Designing a minibinder against a ThiS family protein

The target is a ThiS family protein from Actinomycetes.

Target sequence: MIAELRFFAAAADAAGTDTATVEVPQGATVEELAARVHDAVAPADPDRLTRVLGLCSFLVNGKHAEREAVLPDDPRVDVLPPFAGG

Starting binder sequence: SEPARVRRVARKAAEHLSVLGAIKEPSEKDIDKQVSGIADALIKEGVITEKQKARAKEALDILVDLFLMQPQAGPPTVEDGLTVLSYVLRVARQ

Structure prediction before any mutation:
């Protein structure tokens, strides 16, 4: 299945793009999707992308999802860095 | 300039989030007041149109819920406001 990703703020900066499409097996989790981002966007600084993605929240079809959550078919996923708060 | 306008609006968004973060258990009315305040600031600065307000408020509701779920290390920053702005613009302008 094809996941459509939108990256915001520091996540977009780390990914080097605002959007990407990522192919994942049906029944993949958010965590498994996150692990495939590096190959889809070819980041200038892969270690920074790993660190930033590790801190992000994921909205799947407009709802917050835990990293262990199973993705629906052809999901729209928004990748948001944490609020810095302070 | 465009960068200065964007940062000014981001700062205002952070201020509205800060009001909510200071409320122990914000009511639906508390949330709507600050969400509307952010949407109105975006309209005033010409970042979104009045036609886009309803969709912008839907996006803001999602972000406020996410904000309220997270532990607060301190008051929201301009960078938090930039995140809000970036998300709202992508949703509201579609």
């Amino acid at each position: 299945m094809i996941a459509e990703l939108r990256f915001f703020a520091a996540a977009a900066d780390a990914a080097g793009t605002d959007t990407a499409t990522v192919e994942v097996p049906q029944g993949a989790t958010v965590e498994e999707l996150a692990a495939r981002v590096h190959d889809a966007v070819a980041p200038a600084d892969p270690d920074r992308l790993t660190r930033v993605l590790g801190l992000c929240s994921f909205l799947v079809n407009g709802k917050h999802a835990e990293r262990e959550a199973v993705l629906p078919d052809d999901p729209r996923v928004d990748v948001l860095p944490p609020f810095a708060g302070g | 300039s465009e960068p200065a306008r964007v940062r000014r609006v981001a700062r205002k968004a952070a201020e509205h989030l800060s009001v909510l973060g200071a409320i122990k258990e914000p009511s639906e009315k508390d949330i709507d007041k600050q969400v509307s305040g952010i949407a109105d600031a975006l309209i005033k600065e010409g970042v979104i149109t009045e036609k886009q307000k309803a969709r912008a408020k839907e996006a803001l509701d999602i972000l406020v819920d996410l904000f309220l779920m997270q532990p607060q290390a301190g008051p929201p920053t301009v960078e938090d406001g930039l995140t809000v702005l970036s998300y709202v613009l992508r949703v509201a302008r579609q």

Nothing here is measured in a laboratory; every structure and every outcome is a computed prediction.

1. With glycine 74 to arginine, the binder is predicted to hold the target more firmly. Gly74, in the loop between the binder's third and fourth helices, forms a backbone hydrogen bond with target Gly85, whereas Arg74 only grazes target Ala84 and Gly85. The neighboring contacts rearrange: binder Leu63 meets target Phe83, Phe67 meets Ala84, and Pro71 bonds backbone to backbone with Gly86, although binder Gln70 and Asp80 each give up a hydrogen bond. Replacing a flexible glycine may therefore help by reshaping the loop along the target's C-terminal tail. This candidate becomes the working design.

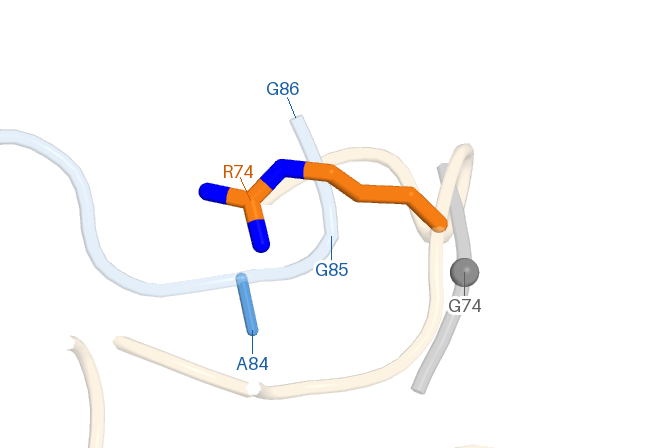
Binder glycine 74 to arginine beside target Ala84, Gly85 and Gly86, with the old side chain gray, the new one orange and target residues blue. Dashes in these pictures mark polar contacts in a single prediction; the description keeps to bonds found in a majority of the models.

2. For aspartate 80 to methionine, the prediction is much poorer binding. Asp80, in the binder's fourth helix, lies against target Phe83 and Ala84 and hydrogen-bonds to the Ala84 backbone. Methionine keeps the packing without that bond, and the binder loop loses its backbone bonds to target Gly85 and Gly86. A longer side chain may displace the tail. Asp80 stays.

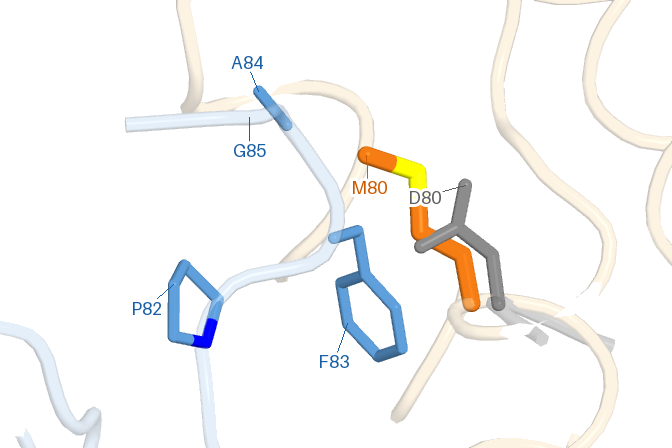
Binder aspartate 80 to methionine, with target Pro82, Phe83, Ala84 and Gly85.

3. The computed effect of glutamine 70 to phenylalanine, aspartate 80 to threonine and arginine 90 to glutamine is strongly unfavorable. Phe70 barely reaches target Ser57 and His64, Thr80 engages target Phe83 but no longer Ala84, and the binder loop's backbone bonds to Gly85 and Gly86 disappear. Gln90, in the fourth helix, still rests on target Arg6 and Phe8 while removing a positive charge near Arg6. Any such relief is outweighed, and all three mutations are dropped.

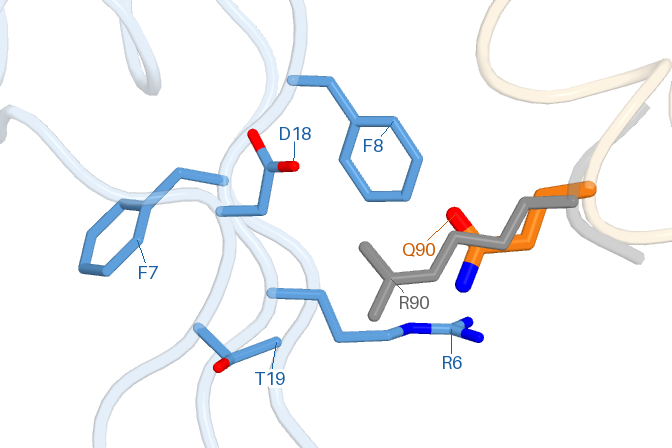
Binder arginine 90 to glutamine, with target Arg6, Phe8 and Asp18.

4. Here glutamine 72 to methionine keeps predicted binding about steady. This binder loop position loses its backbone hydrogen bond to target Gly85, and Pro71 loses its bond to Gly86, but binder Ala73 forms one with target Ala84. The loop seems able to pair with the tail in more than one way. The working design is unchanged.

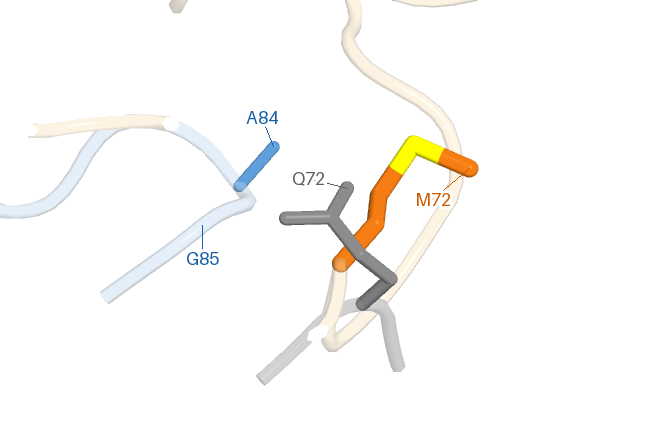
Binder glutamine 72 to methionine, with target Ala84 and Gly85.

5. The binder with methionine 69 to glutamate is expected to bind about as avidly as the working design. Met69, at the end of the third helix, only brushes target His64, while glutamate hydrogen-bonds to it. Binder Gln72 meanwhile loses its bond to target Gly85. A new polar contact at the periphery may do little more than repay the cost of shedding water, and the mutation is not kept.

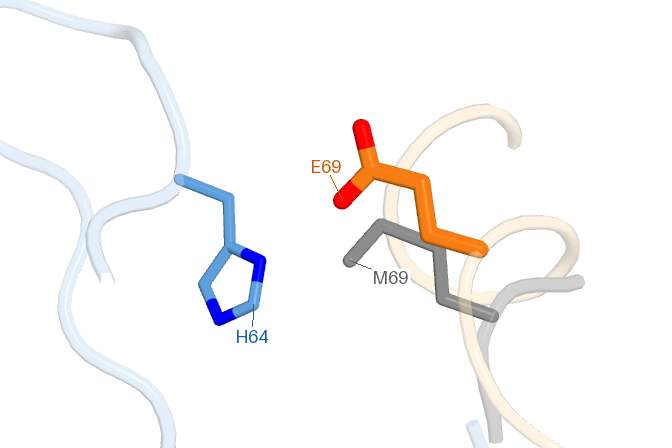
Binder methionine 69 to glutamate, with target His64.

6. With methionine 69 to alanine, proline 76 to leucine and serine 86 to tyrosine, the binder is predicted to hold the target far less firmly. Beforehand, binder Met69 and Ser86 lightly touch target His64 and Phe8, respectively, and Pro76 rests on target Ala84. The candidate has no reliable modelled complex, so its contacts cannot be read. A bulky tyrosine might crowd Phe8, but the cause is unresolved, and the set is discarded.

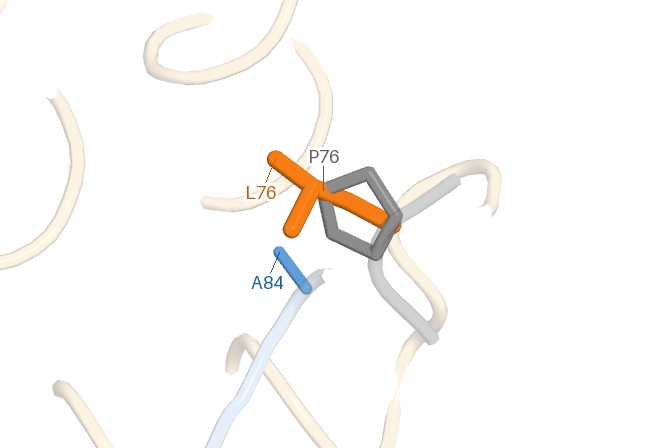
Binder proline 76 to leucine, with target Ala84.

7. For proline 71 to leucine, the prediction is essentially unaffected binding. Pro71 bonds through its backbone to target Gly86; leucine instead leans on target Phe83, and binder Pro75 takes over the Gly86 bond. Binder Leu63 and Leu66 both lose Phe83, suggesting that one hydrophobic contact simply replaces others. The proline is retained.

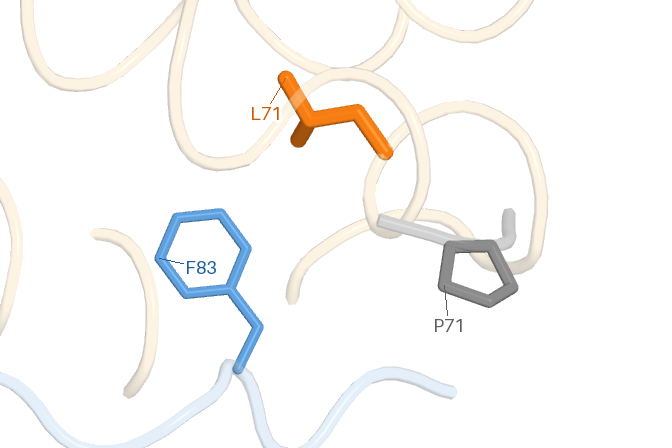
Binder proline 71 to leucine, with target Phe83 and the old binder laid onto the new pose.

8. The computed effect of arginine 74 to leucine, aspartate 80 to glutamate and arginine 90 to tyrosine is strongly unfavorable. Locally, each looks reasonable: Leu74 lies against target Gly85, Glu80 hydrogen-bonds to the backbone of target Ala84 and Gly85, and Tyr90 hydrogen-bonds to target Arg6. Yet binder Leu63 and Leu66 lose target Phe83, and binder Phe67 loses Ala84. The new bonds may not make up for the tail's separation from the third helix. None of these mutations is adopted.

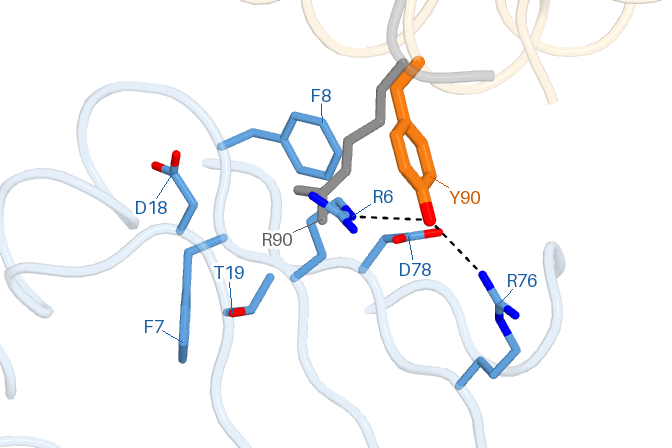
Binder arginine 90 to tyrosine, with target Arg6, Phe8, Asp18 and Asp78.

9. Here glutamine 72 to arginine, tyrosine 87 to phenylalanine and glutamine 94 to asparagine together lower predicted binding. Phe87, in the fourth helix, touches the same target strand residues as the tyrosine: Phe8, Leu59, Asp78 and Leu80. The backbone bonds from binder positions 71 and 72 to the tail are lost, as is the binder's faint terminal contact with target Arg6. The missing hydroxyl could matter, but its role is not isolated. The working design stands.

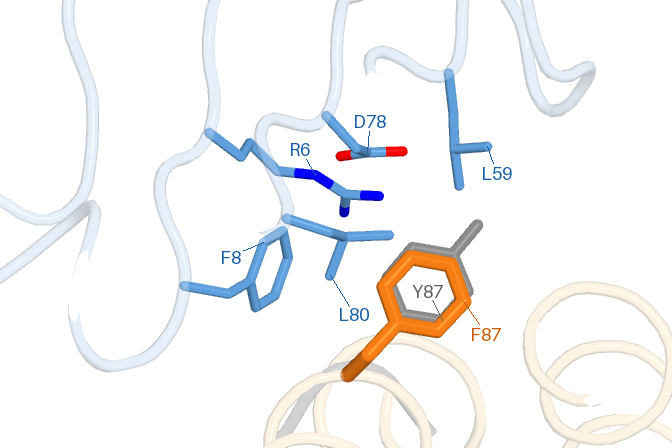
Binder tyrosine 87 to phenylalanine, with target Phe8, Leu59, Asp78 and Leu80.

10. The binder with proline 71 to valine is expected to bind about as avidly as the working design. Valine only skims target Ala84, Gly85 and Gly86, and the backbone bonds from binder positions 71 and 72 vanish. As with leucine, the position tolerates a different nonpolar residue, suggesting that these particular bonds are dispensable. Pro71 remains.

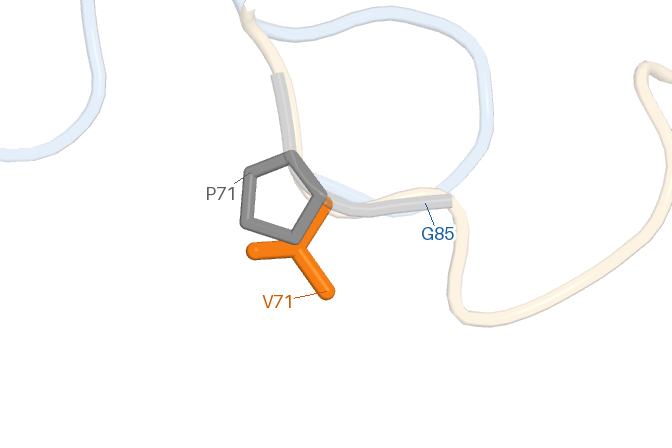
Binder proline 71 to valine, with target Gly85.

11. With glutamine 70 to isoleucine, the binder is predicted to hold the target less firmly. Gln70, at the start of the loop, lightly contacts target Ser57, Phe83 and Ala84. Isoleucine lies against target Gly85 instead, and binder Gln72 loses its bond to that residue. Together with the phenylalanine candidate, this suggests that a flexible polar side chain better suits a site lined by a serine and backbone groups. The glutamine stays.

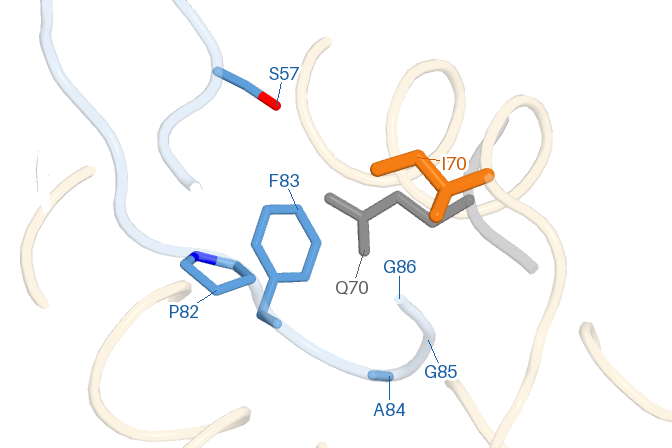
Binder glutamine 70 to isoleucine, with target Ser57, Phe83, Ala84 and Gly85.

12. For phenylalanine 67 to tyrosine, arginine 90 to tyrosine and valine 91 to glutamate, the prediction is improved binding. Tyr67, in the third helix, keeps target Ala84 but releases Phe83. Tyr90 preserves the packing against target Arg6 and Phe8 without arginine's like charge. Where Val91 has no lasting contact, Glu91 forms a salt bridge with Arg6, although it also sits near the negative target Asp78. Better charge matching around Arg6 is a plausible explanation, but no mutation can be credited alone. All three enter the working design.

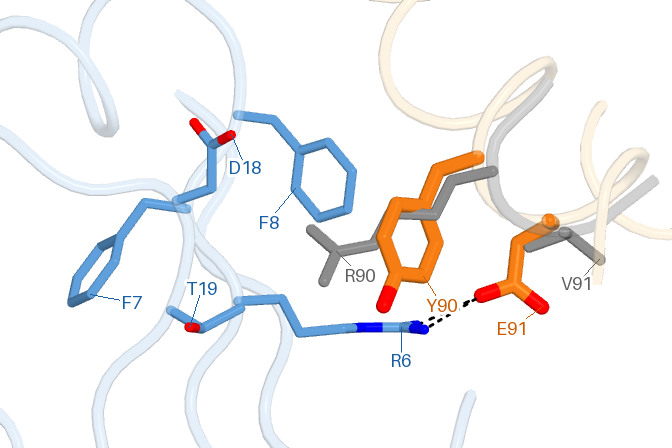
Binder arginine 90 to tyrosine and valine 91 to glutamate, with target Arg6, Phe8 and Asp18.

13. The computed effect of tyrosine 87 to leucine, tyrosine 90 to leucine and glutamate 91 to isoleucine is strongly unfavorable. These mutations remove the binder's aromatic rings around target Phe8 and the acid paired with target Arg6, and no trustworthy arrangement of the two proteins emerges. Hydrophobicity alone seems insufficient for this face, which probably also needs broad rings or matching charge. The original residues are kept.

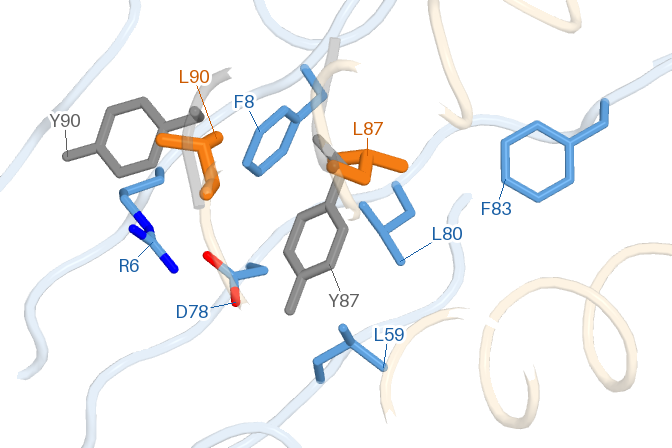
Binder tyrosine 87 to leucine and tyrosine 90 to leucine, with target Arg6, Phe8, Leu59 and Leu80.

14. Here methionine 69 to threonine, proline 71 to leucine and proline 76 to methionine keep predicted binding about steady. Thr69 loses the light touch on target His64. Leu71 and Met76 both settle against target Phe83, where the prolines lie by Ala84, while binder Leu66 moves from Phe83 to target Leu59 and Leu80. Phe83 again appears to exchange partners without net gain, and the working design is unchanged.

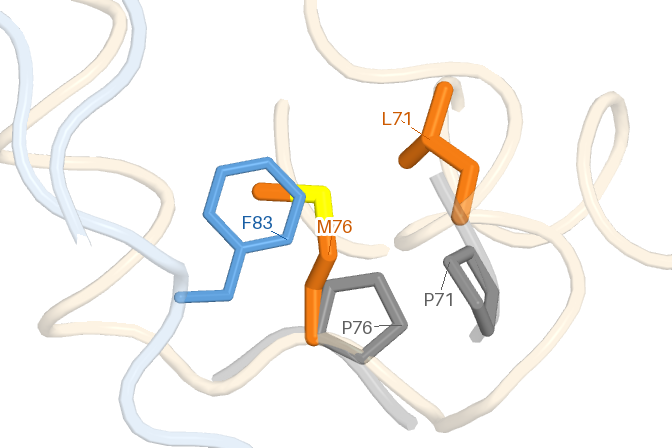
Binder proline 71 to leucine and proline 76 to methionine, with target Phe83 and the old binder laid onto the new pose.

15. The binder with arginine 74 to histidine, serine 86 to proline and tyrosine 87 to aspartate is expected to bind far less avidly than the working design. No dependable complex is obtained. Proline could disrupt the fourth helix, and aspartate would replace the ring on target Phe8, Leu59 and Leu80 with a negative charge near target Asp78. Either is a plausible cause, and the loop histidine may contribute. The candidate is set aside.

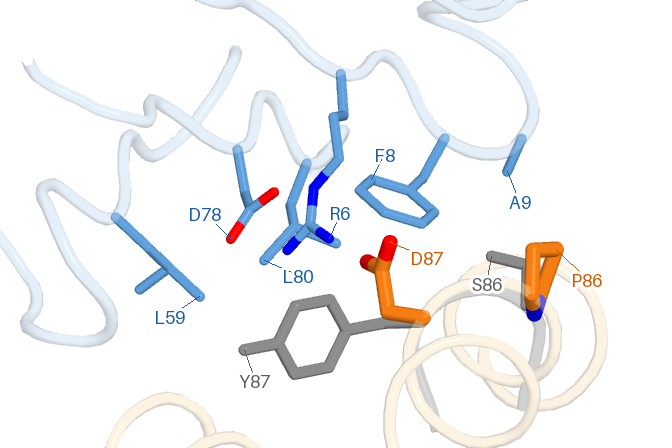
Binder tyrosine 87 to aspartate and serine 86 to proline, with target Phe8, Ala9, Leu59, Asp78 and Leu80 and the variant laid onto the earlier design's pose.

16. With leucine 68 to proline, the binder is predicted to hold the target more firmly. Neither residue makes a lasting target contact from this position near the end of the third helix. However, binder Gln70 now nestles against target Phe83 and Ala84, and Pro71 against Pro82, while binder Asp80 loses its packing and hydrogen bond with Ala84. Proline restricts the backbone and may redirect the following loop, an indirect benefit. The mutation joins the working design.

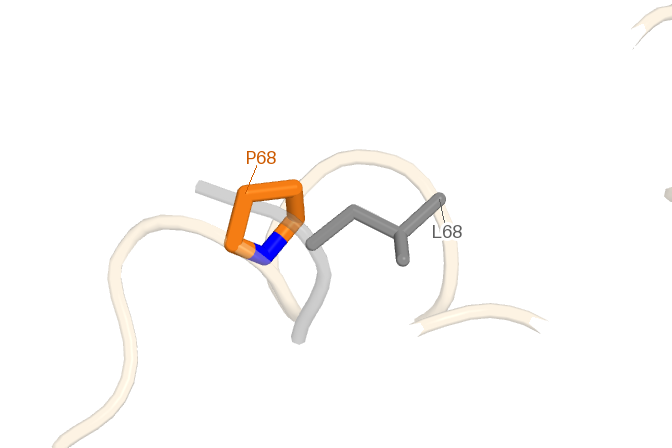
Binder leucine 68 to proline, with no target residue close enough to be drawn.

17. For aspartate 80 to glutamate, the prediction is much poorer binding. Asp80 now touches only target Phe83; glutamate also reaches Ala84, but binder Leu63 and Leu66 lose Phe83, and Tyr67 loses Ala84. The charge is unchanged and there is no Asp80 bond to the tail to lose, so the extra length is the likely problem. With methionine and threonine also appearing in weaker candidates, the site seems to need aspartate's compact shape, and Asp80 stays.

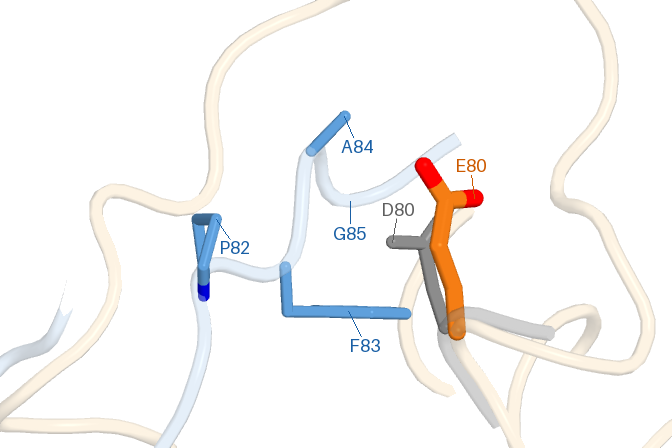
Binder aspartate 80 to glutamate, with target Pro82, Phe83, Ala84 and Gly85.

18. The computed effect of isoleucine 62 to valine, threonine 83 to asparagine and glutamate 91 to lysine is strongly unfavorable. Val62, in the third helix, still meets target Leu59. Binder Thr83, in the fourth, fits against target Ala9, Pro81 and Phe83, whereas asparagine keeps only Ala9. Lys91 abandons the salt bridge with target Arg6 and scarcely reaches Asp78. Lost packing and reversed charge may both contribute, and the set is dropped.

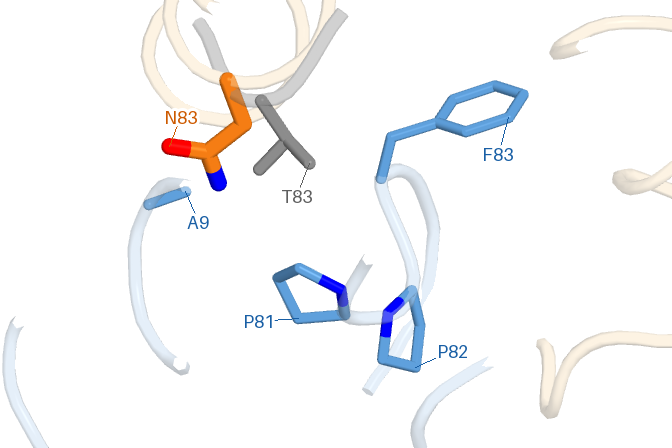
Binder threonine 83 to asparagine, with target Ala9, Pro81, Pro82 and Phe83.

19. Here threonine 49 to serine keeps predicted binding about steady. Neither residue in this binder loop makes a persistent contact with the target, so removing a methyl group has little apparent consequence. Thr49 is retained.

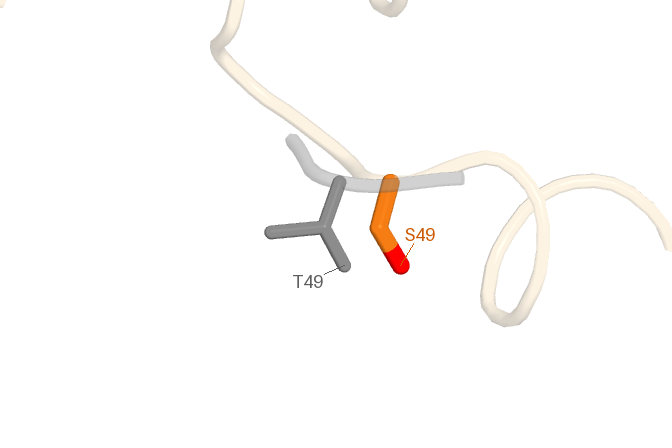
Binder threonine 49 to serine, with no target residue close enough to be drawn.

The best design overall is candidate 16, which is predicted to bind far better than the starting binder, with a confidently modelled interface. It carries glycine 74 to arginine, phenylalanine 67 to tyrosine, arginine 90 to tyrosine, valine 91 to glutamate and leucine 68 to proline.

Final binder sequence: SEPARVRRVARKAAEHLSVLGAIKEPSEKDIDKQVSGIADALIKEGVITEKQKARAKEALDILVDLYPMQPQARPPTVEDGLTVLSYVLYEARQ

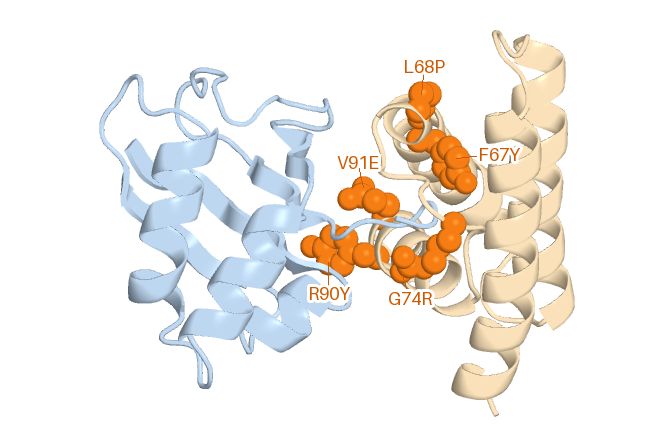
The whole final complex, with the target pale blue, the binder pale orange and the side chains that differ from the start as orange spheres.

The predictions favor a binder that covers the target's strands and cradles its tail. On the strands, they favor tyrosine at binder position 87 against target Phe8, Leu59, Asp78 and Leu80, with Ile62 also on Leu59. Binder Tyr90 and Glu91 offer target Arg6 a ring and an opposite charge, although the evidence for these positions comes from combined mutations.

At the tail, target Phe83 is surrounded by the nonpolar binder residues Leu63, Leu66, Tyr67 and Val84, along with Thr83 and a compact Asp80. The predictions favor polar Gln70, which in the final model hydrogen-bonds to target Ser57 and the Phe83 backbone. They also favor Pro68 and Arg74, probably for the shape they give the loop that meets target Gly85 and Gly86. Binder positions 69, 71 and 72 tolerate some variation. The changes to avoid are longer side chains at binder position 80, hydrophobic ones at 70 and, less certainly, loss of the ring at 87, proline at 86 or positive charge facing target Arg6.